User: The target is F0F1 ATP synthase subunit delta from Mycoplasmopsis cynos.

Target sequence: MYQKSHASAYAVAIFDIVQEEKEDKFKKLQNEFELLKEIIDSNPEFIDYLKNDSISETTRLETIDLAFKDFDWIITNTLKVVTIRKAITYLKKIIIEYLKLSNRHLKVRYIQVVSRLSIIRKATWRYKIKITKNHT

Starting antibody Fv, numbered sequentially along each chain: VH: EVQLVESGGGLVQPGGSLRLSCAASGFTFSKYIMHWVRQAPGKGLEWVSAISTKGRRTYYADSVKGRFTISRDNSKNTLYLQMNSLRAEDTAVYYCARPKHSLNILLDGIAVWGQGTLVTVSS VL: DIQMTQSPSSLSASVGDRVTITCQASQDVINFLNWYQQKPGKAPKLLIYDASNLETGVPSRFSGSGSGTDFTFTISSLQPEDIATYYCQQVISKPLTFGQGTKVEIK

Predicted starting complex, target first:
């Protein structure tokens, strides 16, 4: 169905793991991946940070844990996967492909868009990411 | 030291059953997808089965589907393979295998292998 | 299922020779392709992951290249300790299939 690409391969693999989870977690994960997409769109310096091989792998993984501690572990695991596998450049496409799979699974039952803009404007994640980045 | 130690191999008659175990140590077992890979004497490697980190998703090669059951006990750091309705072509060394990364995806190379345990199916 | 076909099935070469093994996938596997070394009586050892990345501790004479359906594994200067069977493996989709193996011997 999809043309095979790095992004679609990762998205399929992540979605397969999500299918292991309880059904109520699907909606939570869809909302959190949509929020993650907005965070990376608004914070290109975070992507640059994760790509920076001069910063130790351990430090970059710890930053992910700190910045996203309130997110589901699948979100932080996804960020760690792309960091370790040097696939950060595909991250946005991975999220987009994942959301396509998630939307098909849910049959668009959850049509209402969560109020993402108000969440992003009030989100402490932007603040925590900037503090963590400046400290390192 | 990261280690995987298989046990439970032996001689069994066709139609019989055997349960393999793999004791894991030196790493956080519950964070890894785990695999079984087998190798018939003088033959190549064959992927047999995989199990997700929580054990809720299981995957099988067609040749063993319906006869083999992979499972794990994360509290005991142990991987299992229940083999039923064994056939002569199931004769192989069975390897317990861990991927390179503690990531919950299958797109990974197998970096850690046990020593293998021999299963012989013969009358 | 994605079939993985290695060529040749076996080869003999002299110490110092350049050895090349190919692996062809029946479907596009992008770069999700690994190479393993297995010495007689031992478990396999990961040498190359993601088509071209050298695993930690693996000598630099080993290399991998390719993408899509056609992959190459190279030993730039064969050493006596490289006597082994080499396997490719795709990991893009279940079942995670191996090639049939290539036995490398010293003349």
């Amino acid at each position: 169905m999809y043309q095979k690409s790095h992004a679609s391969a990762y998205a399929v693999a992540i979605f397969d793991i999500v299918q292991e989870e309880k059904e109520d977690k699907f909606k939570k994960l869809q909302n959190e991946f949509e929020l993650l997409k907005e965070i990376i769109d608004s914070n290109p310096e975070f992507i640059d940070y994760l790509k920076n091989d001069s910063i130790s792998e351990t430090t970059r993984l710890e930053t992910i844990d700190l910045a996203f501690k309130d997110f589901d572990w699948i979100i932080t695991n996804t960020l760690k996967v792309v960091t370790i596998r040097k696939a950060i450049t595909y991250l946005k496409k991975i999220i987009i492909e994942y959301l396509k799979l998630s939307n098909r699974h849910l049959k668009v039952r959850y049509i209402q868009v969560v109020s993402r803009l108000s969440i992003i404007r009030k989100a402490t994640w932007r603040y925590k990411i900037k503090i963590t980045k400046n400290h390192t | 030291e990261v280690q995987l130690v298989e046990s439970g191999g032996g001689l069994v008659q066709p139609g019989g059953s055997l349960r393999l175990s793999c004791a894991a140590s030196g790493f956080t077992f519950s964070k890894y997808i785990m695999h079984w890979v087998r190798q018939a004497p003088g033959k190549g490697l064959e992927w047999v089965s995989a199990i997700s980190t929580k054990g809720r998703r299981t995957y099988y090669a067609d040749s063993v589907k319906g006869r083999f059951t992979i499972s794990r006990d994360n509290s005991k750091n142990t991987l299992y393979l229940q083999m039923n309705s064994l056939r002569a072509e199931d004769t192989a060394v069975y390897y317990c295998a861990r991927p390179k990364h503690s990531l919950n995806i299958l797109l990974d190379g197998i970096a850690v292998w046990g020593q293998g345990t021999l299963v012989t199916v013969s009358s | 299922d994605i079939q993985m076909t290695q060529s040749p099935s076996s080869l003999s070469a002299s110490v110092g020779d350049r050895v090349t093994i190919t692996c062809q996938a029946s479907q596009d596997v992008i770069n999700f392709l690994n190479w393993y070394q297995q010495k007689p009586g031992k478990a396999p050892k990961l040498l190359i992951y993601d088509a071209s990345n050298l695993e930690t501790g693996v000598p630099s004479r080993f290399s991998g290249s390719g993408s899509g359906t056609d992959f190459t594994f190279t030993i730039s200067s064969l050493q006596p300790e490289d006597i082994a069977t080499y396997y490719c493996q795709q990991v893009i989709s279940k079942p995670l299939t191996f090639g049939q193996g290539t036995k490398v011997e010293i003349k």

All structures and outcomes here are computed predictions, untested by experiment.

What do heavy-chain Arg57→Thr and Ser102→Pro with light-chain Asp50→Val do to the interaction?

Advisor: They are predicted to loosen it greatly. In the parent, heavy-chain Arg57 rests against target Gln19 and Glu20, heavy-chain Ser102 grazes target Asn77, and light-chain Asp50 forms a salt bridge with target Arg85. Valine cannot keep that bridge, but without a reliable mutant pose the cause is uncertain.

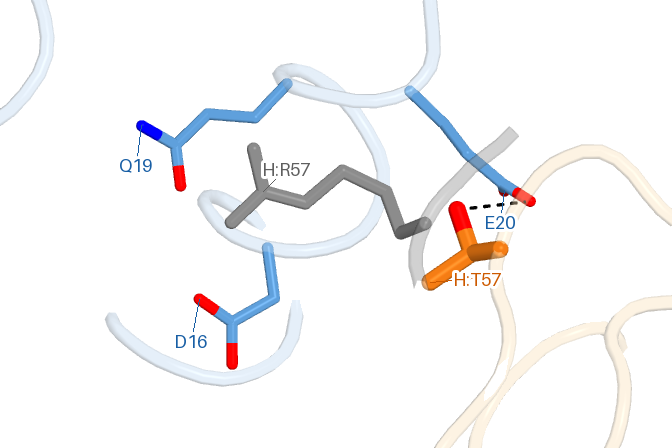
Heavy-chain Arg57→Thr, old side chain gray and new orange, with target Asp16, Gln19 and Glu20 in blue. These views use one predicted model apiece and draw its polar contacts as dashes; a bond that most other predictions lack is treated as absent in the text.

User: Does the mutant with light-chain Ile30→His and Phe32→Glu gain or lose affinity?

Advisor: It loses predicted affinity. The parent's two hydrophobic side chains cover target Lys4, Ser5, His6, Ala9 and Tyr10. Polar replacements probably suit this patch less, though the mutant cannot be placed confidently.

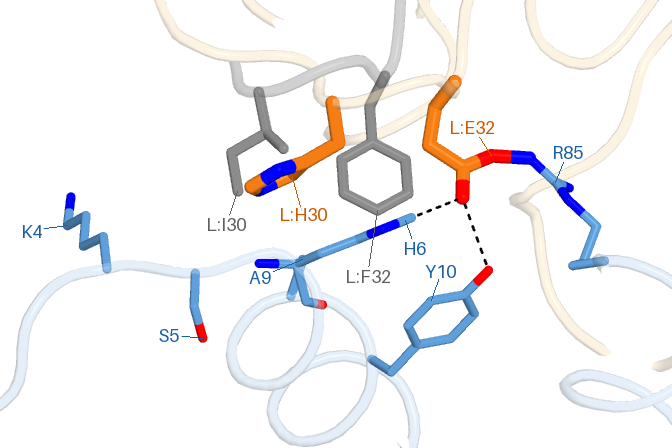
Light-chain Ile30→His and Phe32→Glu near target Lys4, His6, Ala9 and Tyr10.

User: Does the mutant with heavy-chain Ser52→His, Lys54→Arg and Leu107→Ile outperform the parent?

Advisor: Yes, it is predicted to bind far better and becomes the parent. Heavy-chain His52 trades serine's hydrogen bond to target Glu20 for packing against target Asp16 and Glu20. Heavy-chain Arg54 keeps the salt bridge to target Glu21 and adds a backbone hydrogen bond to target Glu20, though it nears the target's positive Lys25. Heavy-chain Ile107 retains most of leucine's contacts. Fuller coverage of the acidic patch may explain the gain, but no mutation is isolated.

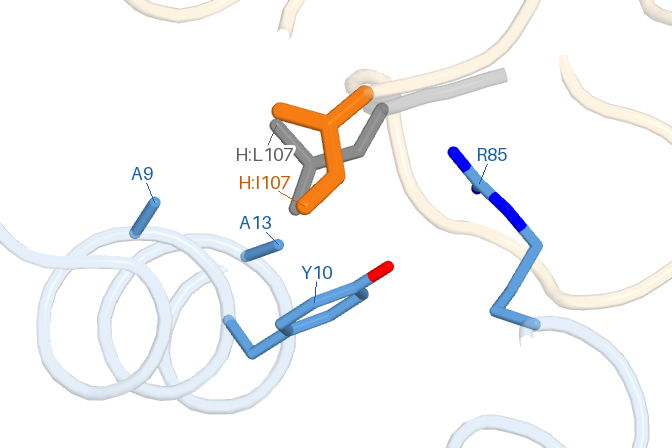
Heavy-chain Leu107→Ile beside target Ala9, Tyr10, Ala13 and Arg85.

User: Are heavy-chain Arg57→Leu and Ile105→Met favourable for binding?

Advisor: No, the prediction is strongly unfavourable. Methionine extends isoleucine's packing to target Ile14 and Ile17, but leucine gives up arginine's salt bridge to target Asp16, and heavy-chain Leu103 leaves target Lys80 and Ile84. The losses seem to outweigh the added packing.

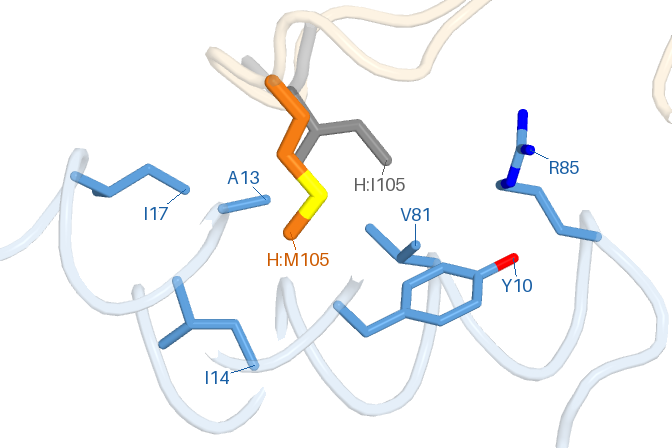
Heavy-chain Ile105→Met among target Ala13, Ile14, Ile17 and Val81.

User: How do heavy-chain Tyr59→Leu, Ile105→Leu and Ile107→Leu affect the interaction?

Advisor: They loosen the modelled interaction sharply. Heavy-chain residue 59 loses its faint contact with target Asp16, heavy-chain Leu105 exchanges target Ala13 for Ile17, and heavy-chain Leu107 keeps isoleucine's contacts. Heavy-chain His52 also leaves target Asp16. These modest shifts do not fully explain the drop.

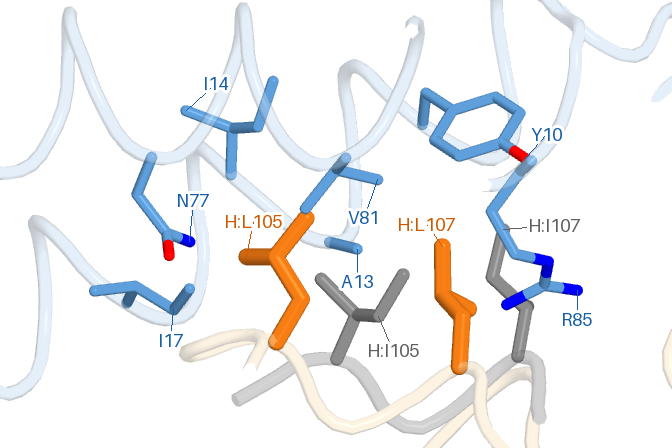
Heavy-chain Ile105→Leu and Ile107→Leu with target Tyr10, Ala13, Ile17 and Val81.

User: Is affinity gained or lost with heavy-chain Asn104→Gly and Gly109→Pro?

Advisor: Predicted affinity rises, and this mutant becomes the parent. Glycine gives up asparagine's packing against target Ile17, while proline newly brushes target Arg85. Heavy-chain Arg57 gains a backbone hydrogen bond to target Glu20. Direct contacts explain little; flexible glycine and rigid proline may together shape the loop better.

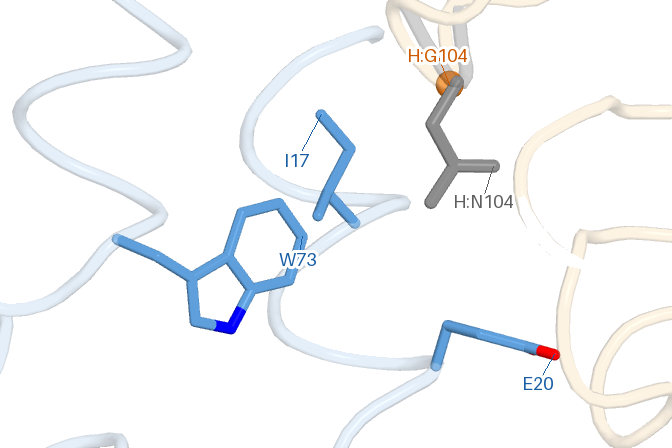
Heavy-chain Asn104→Gly near target Ile17, Glu20 and Trp73.

User: Does heavy-chain Leu103→Ser with light-chain Asp50→Tyr beat the parent?

Advisor: No, it is expected to bind far worse. The parent's leucine lies against target Val81 and Ile84, and its aspartate pairs with target Arg85. Removing both hydrophobic bulk and charge plausibly hurts, although no dependable pose emerges.

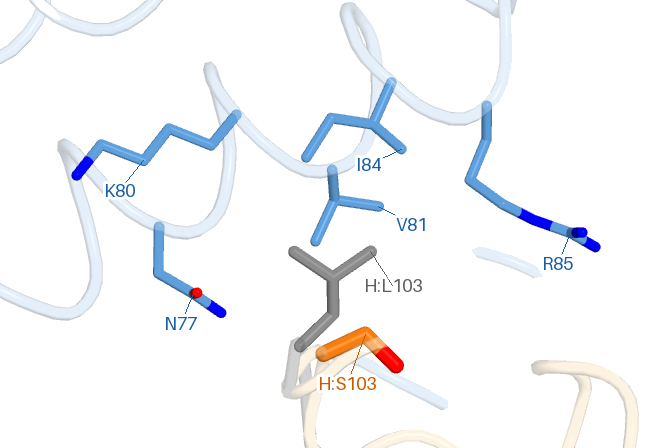
Heavy-chain Leu103→Ser, laid onto the parent's pose, with target Asn77, Val81 and Ile84.

User: Are heavy-chain Thr53→Lys and Arg56→Tyr favourable changes?

Advisor: No, they are computed to be unfavourable. Lysine reaches target Trp73, whereas threonine only skims target Glu20. Tyrosine avoids arginine's like-charge approach to target Lys22, but loses packing there and a side-chain hydrogen bond to the backbone of target Glu20, which may matter more.

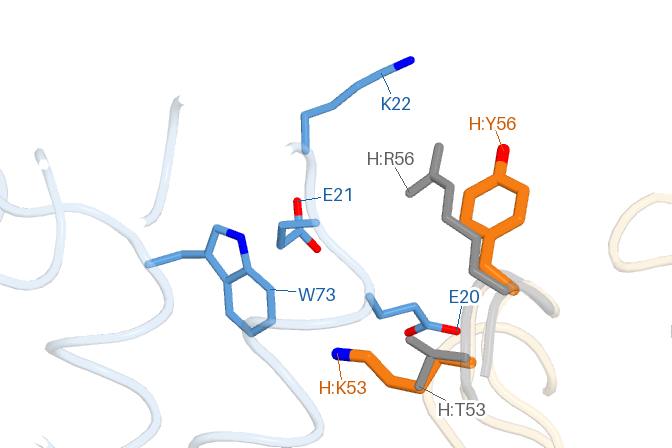
Heavy-chain Arg56→Tyr and Thr53→Lys with target Glu20, Lys22 and Trp73.

User: What happens to the interaction with heavy-chain Arg54→Tyr, Tyr59→Phe and Leu103→Phe?

Advisor: It is predicted to loosen greatly. Heavy-chain residue 54 loses its hold on target Glu20 and Glu21, salt bridge included. Heavy-chain Phe59 lacks the hydroxyl that bonds to target Asp16, and heavy-chain Phe103 shifts from target Val81 and Ile84 to Lys80. Any of these could contribute.

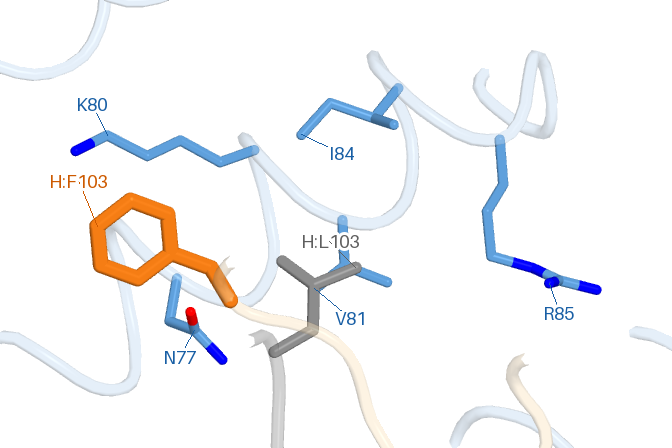
Heavy-chain Leu103→Phe beside target Lys80, Val81 and Ile84.

User: Do heavy-chain Arg57→His, Leu103→Asp and Pro109→Gly raise or lower affinity?

Advisor: They lower predicted affinity. Histidine moves to target Ile17, forfeiting arginine's salt bridge to target Asp16. Aspartate gains one with target Arg85 but drops leucine's contact with target Ile84, and glycine makes no lasting contact. The new charge pair apparently cannot compensate.

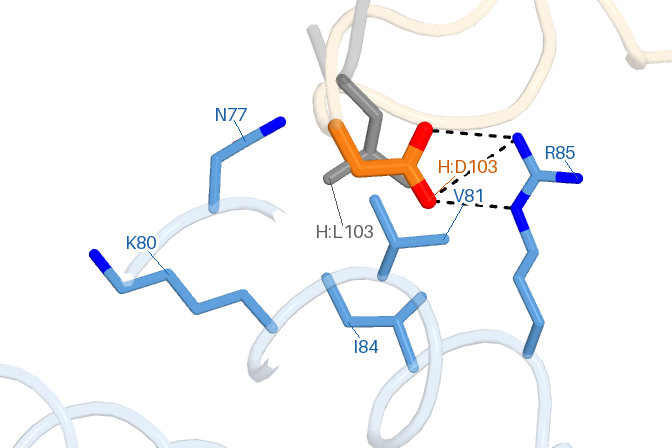
Heavy-chain Leu103→Asp with target Val81, Ile84 and Arg85.

User: Does heavy-chain Gly104→Glu with light-chain Phe32→Ile outperform the parent?

Advisor: No, its modelled binding is much weaker. Glutamate adds packing against target Ile17 and Trp73, but isoleucine loses the aromatic ring's fit against target His6, Ala9 and Tyr10. Heavy-chain Arg57 also loses its bridge to target Asp16, so both chains may contribute.

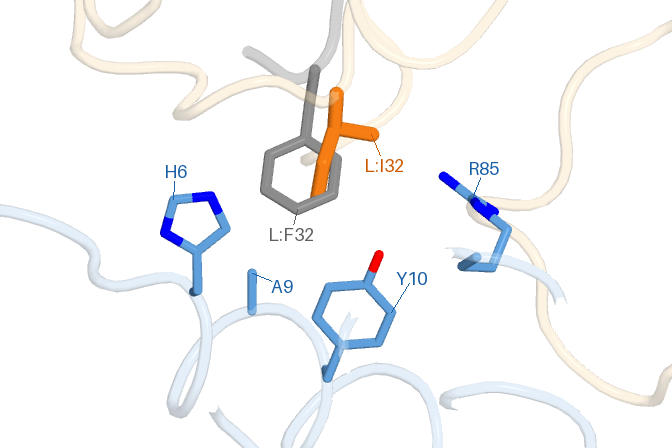
Light-chain Phe32→Ile near target His6, Ala9 and Tyr10.

User: Is heavy-chain His101→Phe with light-chain Ser93→Asp favourable?

Advisor: Yes, the prediction is favourable, and this mutant becomes the parent. Histidine packs only against target Ile84, while phenylalanine spans target Val81, Ile84 and Arg85, plausibly suiting that largely nonpolar surface. Aspartate just reaches target Lys4, where serine has no stable contact. Heavy-chain His52 gains hydrogen bonds to target Asp16, although heavy-chain Leu103 leaves target Ile84. Neither mutation can be credited alone.

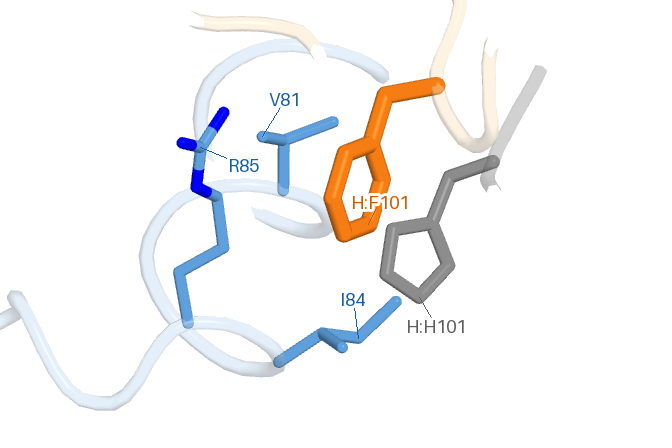
Heavy-chain His101→Phe beside target Val81, Ile84 and Arg85.

User: What do heavy-chain Thr53→Ser and Gly104→His do to the interaction?

Advisor: They are expected to loosen it. Serine, like threonine, hardly touches target Glu20. Histidine bonds to target Asp16, which glycine only grazes, but heavy-chain His52 and Ile105 lose their hydrogen bonds to that residue, suggesting that it displaces better partners.

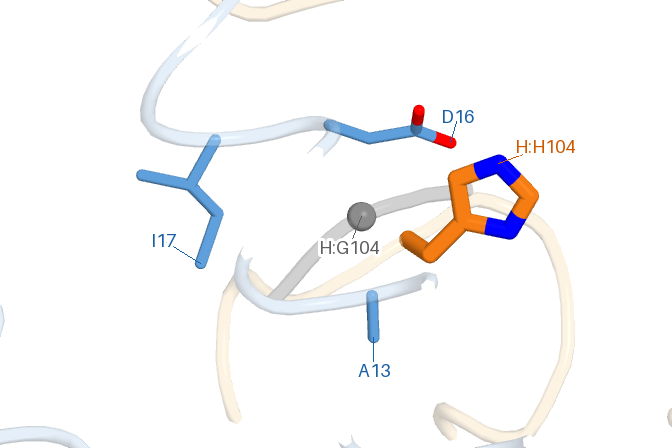
Heavy-chain Gly104→His with target Ala13, Asp16 and Ile17.

User: Does the mutant with heavy-chain His52→Asn, Ser102→His and Gly104→Phe gain or lose affinity?

Advisor: It loses a great deal of predicted affinity. Asparagine bonds to target Glu20 instead of Asp16, and heavy-chain His102 replaces a backbone hydrogen bond to target Asn77 with packing. Phenylalanine settles against target Ala13, Ile14 and Ile17, yet heavy-chain Arg54 and Gly55 lose backbone bonds to target Glu20. The added bulk may shift the neighbouring loop.

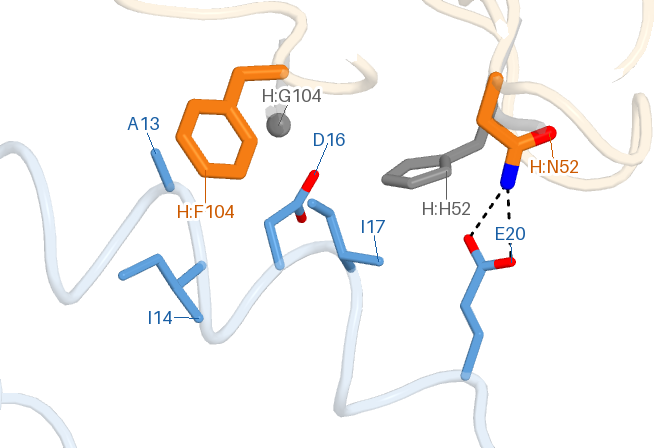
Heavy-chain Gly104→Phe and His52→Asn with target Ala13, Asp16, Ile17 and Glu20.

User: Which design is best overall?

Advisor: The current parent, predicted to bind far better than the start. It carries heavy-chain Ser52→His, Lys54→Arg, His101→Phe, Asn104→Gly, Leu107→Ile and Gly109→Pro, plus light-chain Ser93→Asp.

Its sequence: VH: EVQLVESGGGLVQPGGSLRLSCAASGFTFSKYIMHWVRQAPGKGLEWVSAIHTRGRRTYYADSVKGRFTISRDNSKNTLYLQMNSLRAEDTAVYYCARPKFSLGILIDPIAVWGQGTLVTVSS VL: DIQMTQSPSSLSASVGDRVTITCQASQDVINFLNWYQQKPGKAPKLLIYDASNLETGVPSRFSGSGSGTDFTFTISSLQPEDIATYYCQQVIDKPLTFGQGTKVEIK

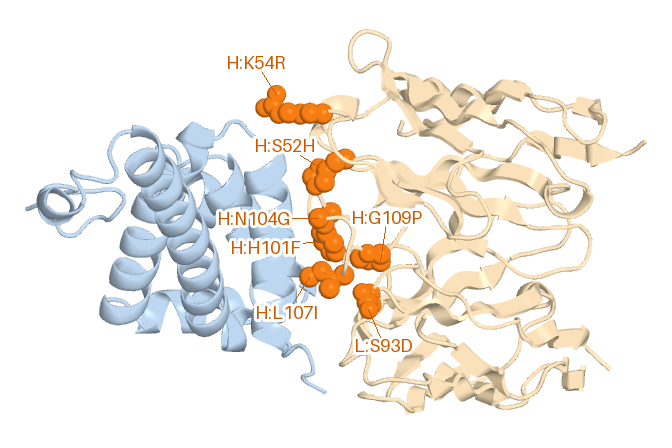
The final complex, target pale blue and binder pale orange, with side chains that differ from the start as orange spheres.

User: What does this target want from a binder?

Advisor: The predictions favour hydrogen-bond donors and positive charge facing target Asp16, Glu20 and Glu21, supplied by heavy-chain His52, Arg54, Arg56 and Arg57. They favour hydrophobic side chains elsewhere: heavy-chain Phe101 and Leu103 around target Val81, heavy-chain Ile107 on target Ala9, Tyr10 and Ala13, and light-chain Ile30 and Phe32 around target His6. Light-chain Asp50 offers target Arg85 a negative partner.

They argue against removing those salt bridges, making the hydrophobic positions polar, or enlarging heavy-chain Gly104, even when a larger residue adds contacts. Because every mutant combines mutations, each single-position preference remains an inference.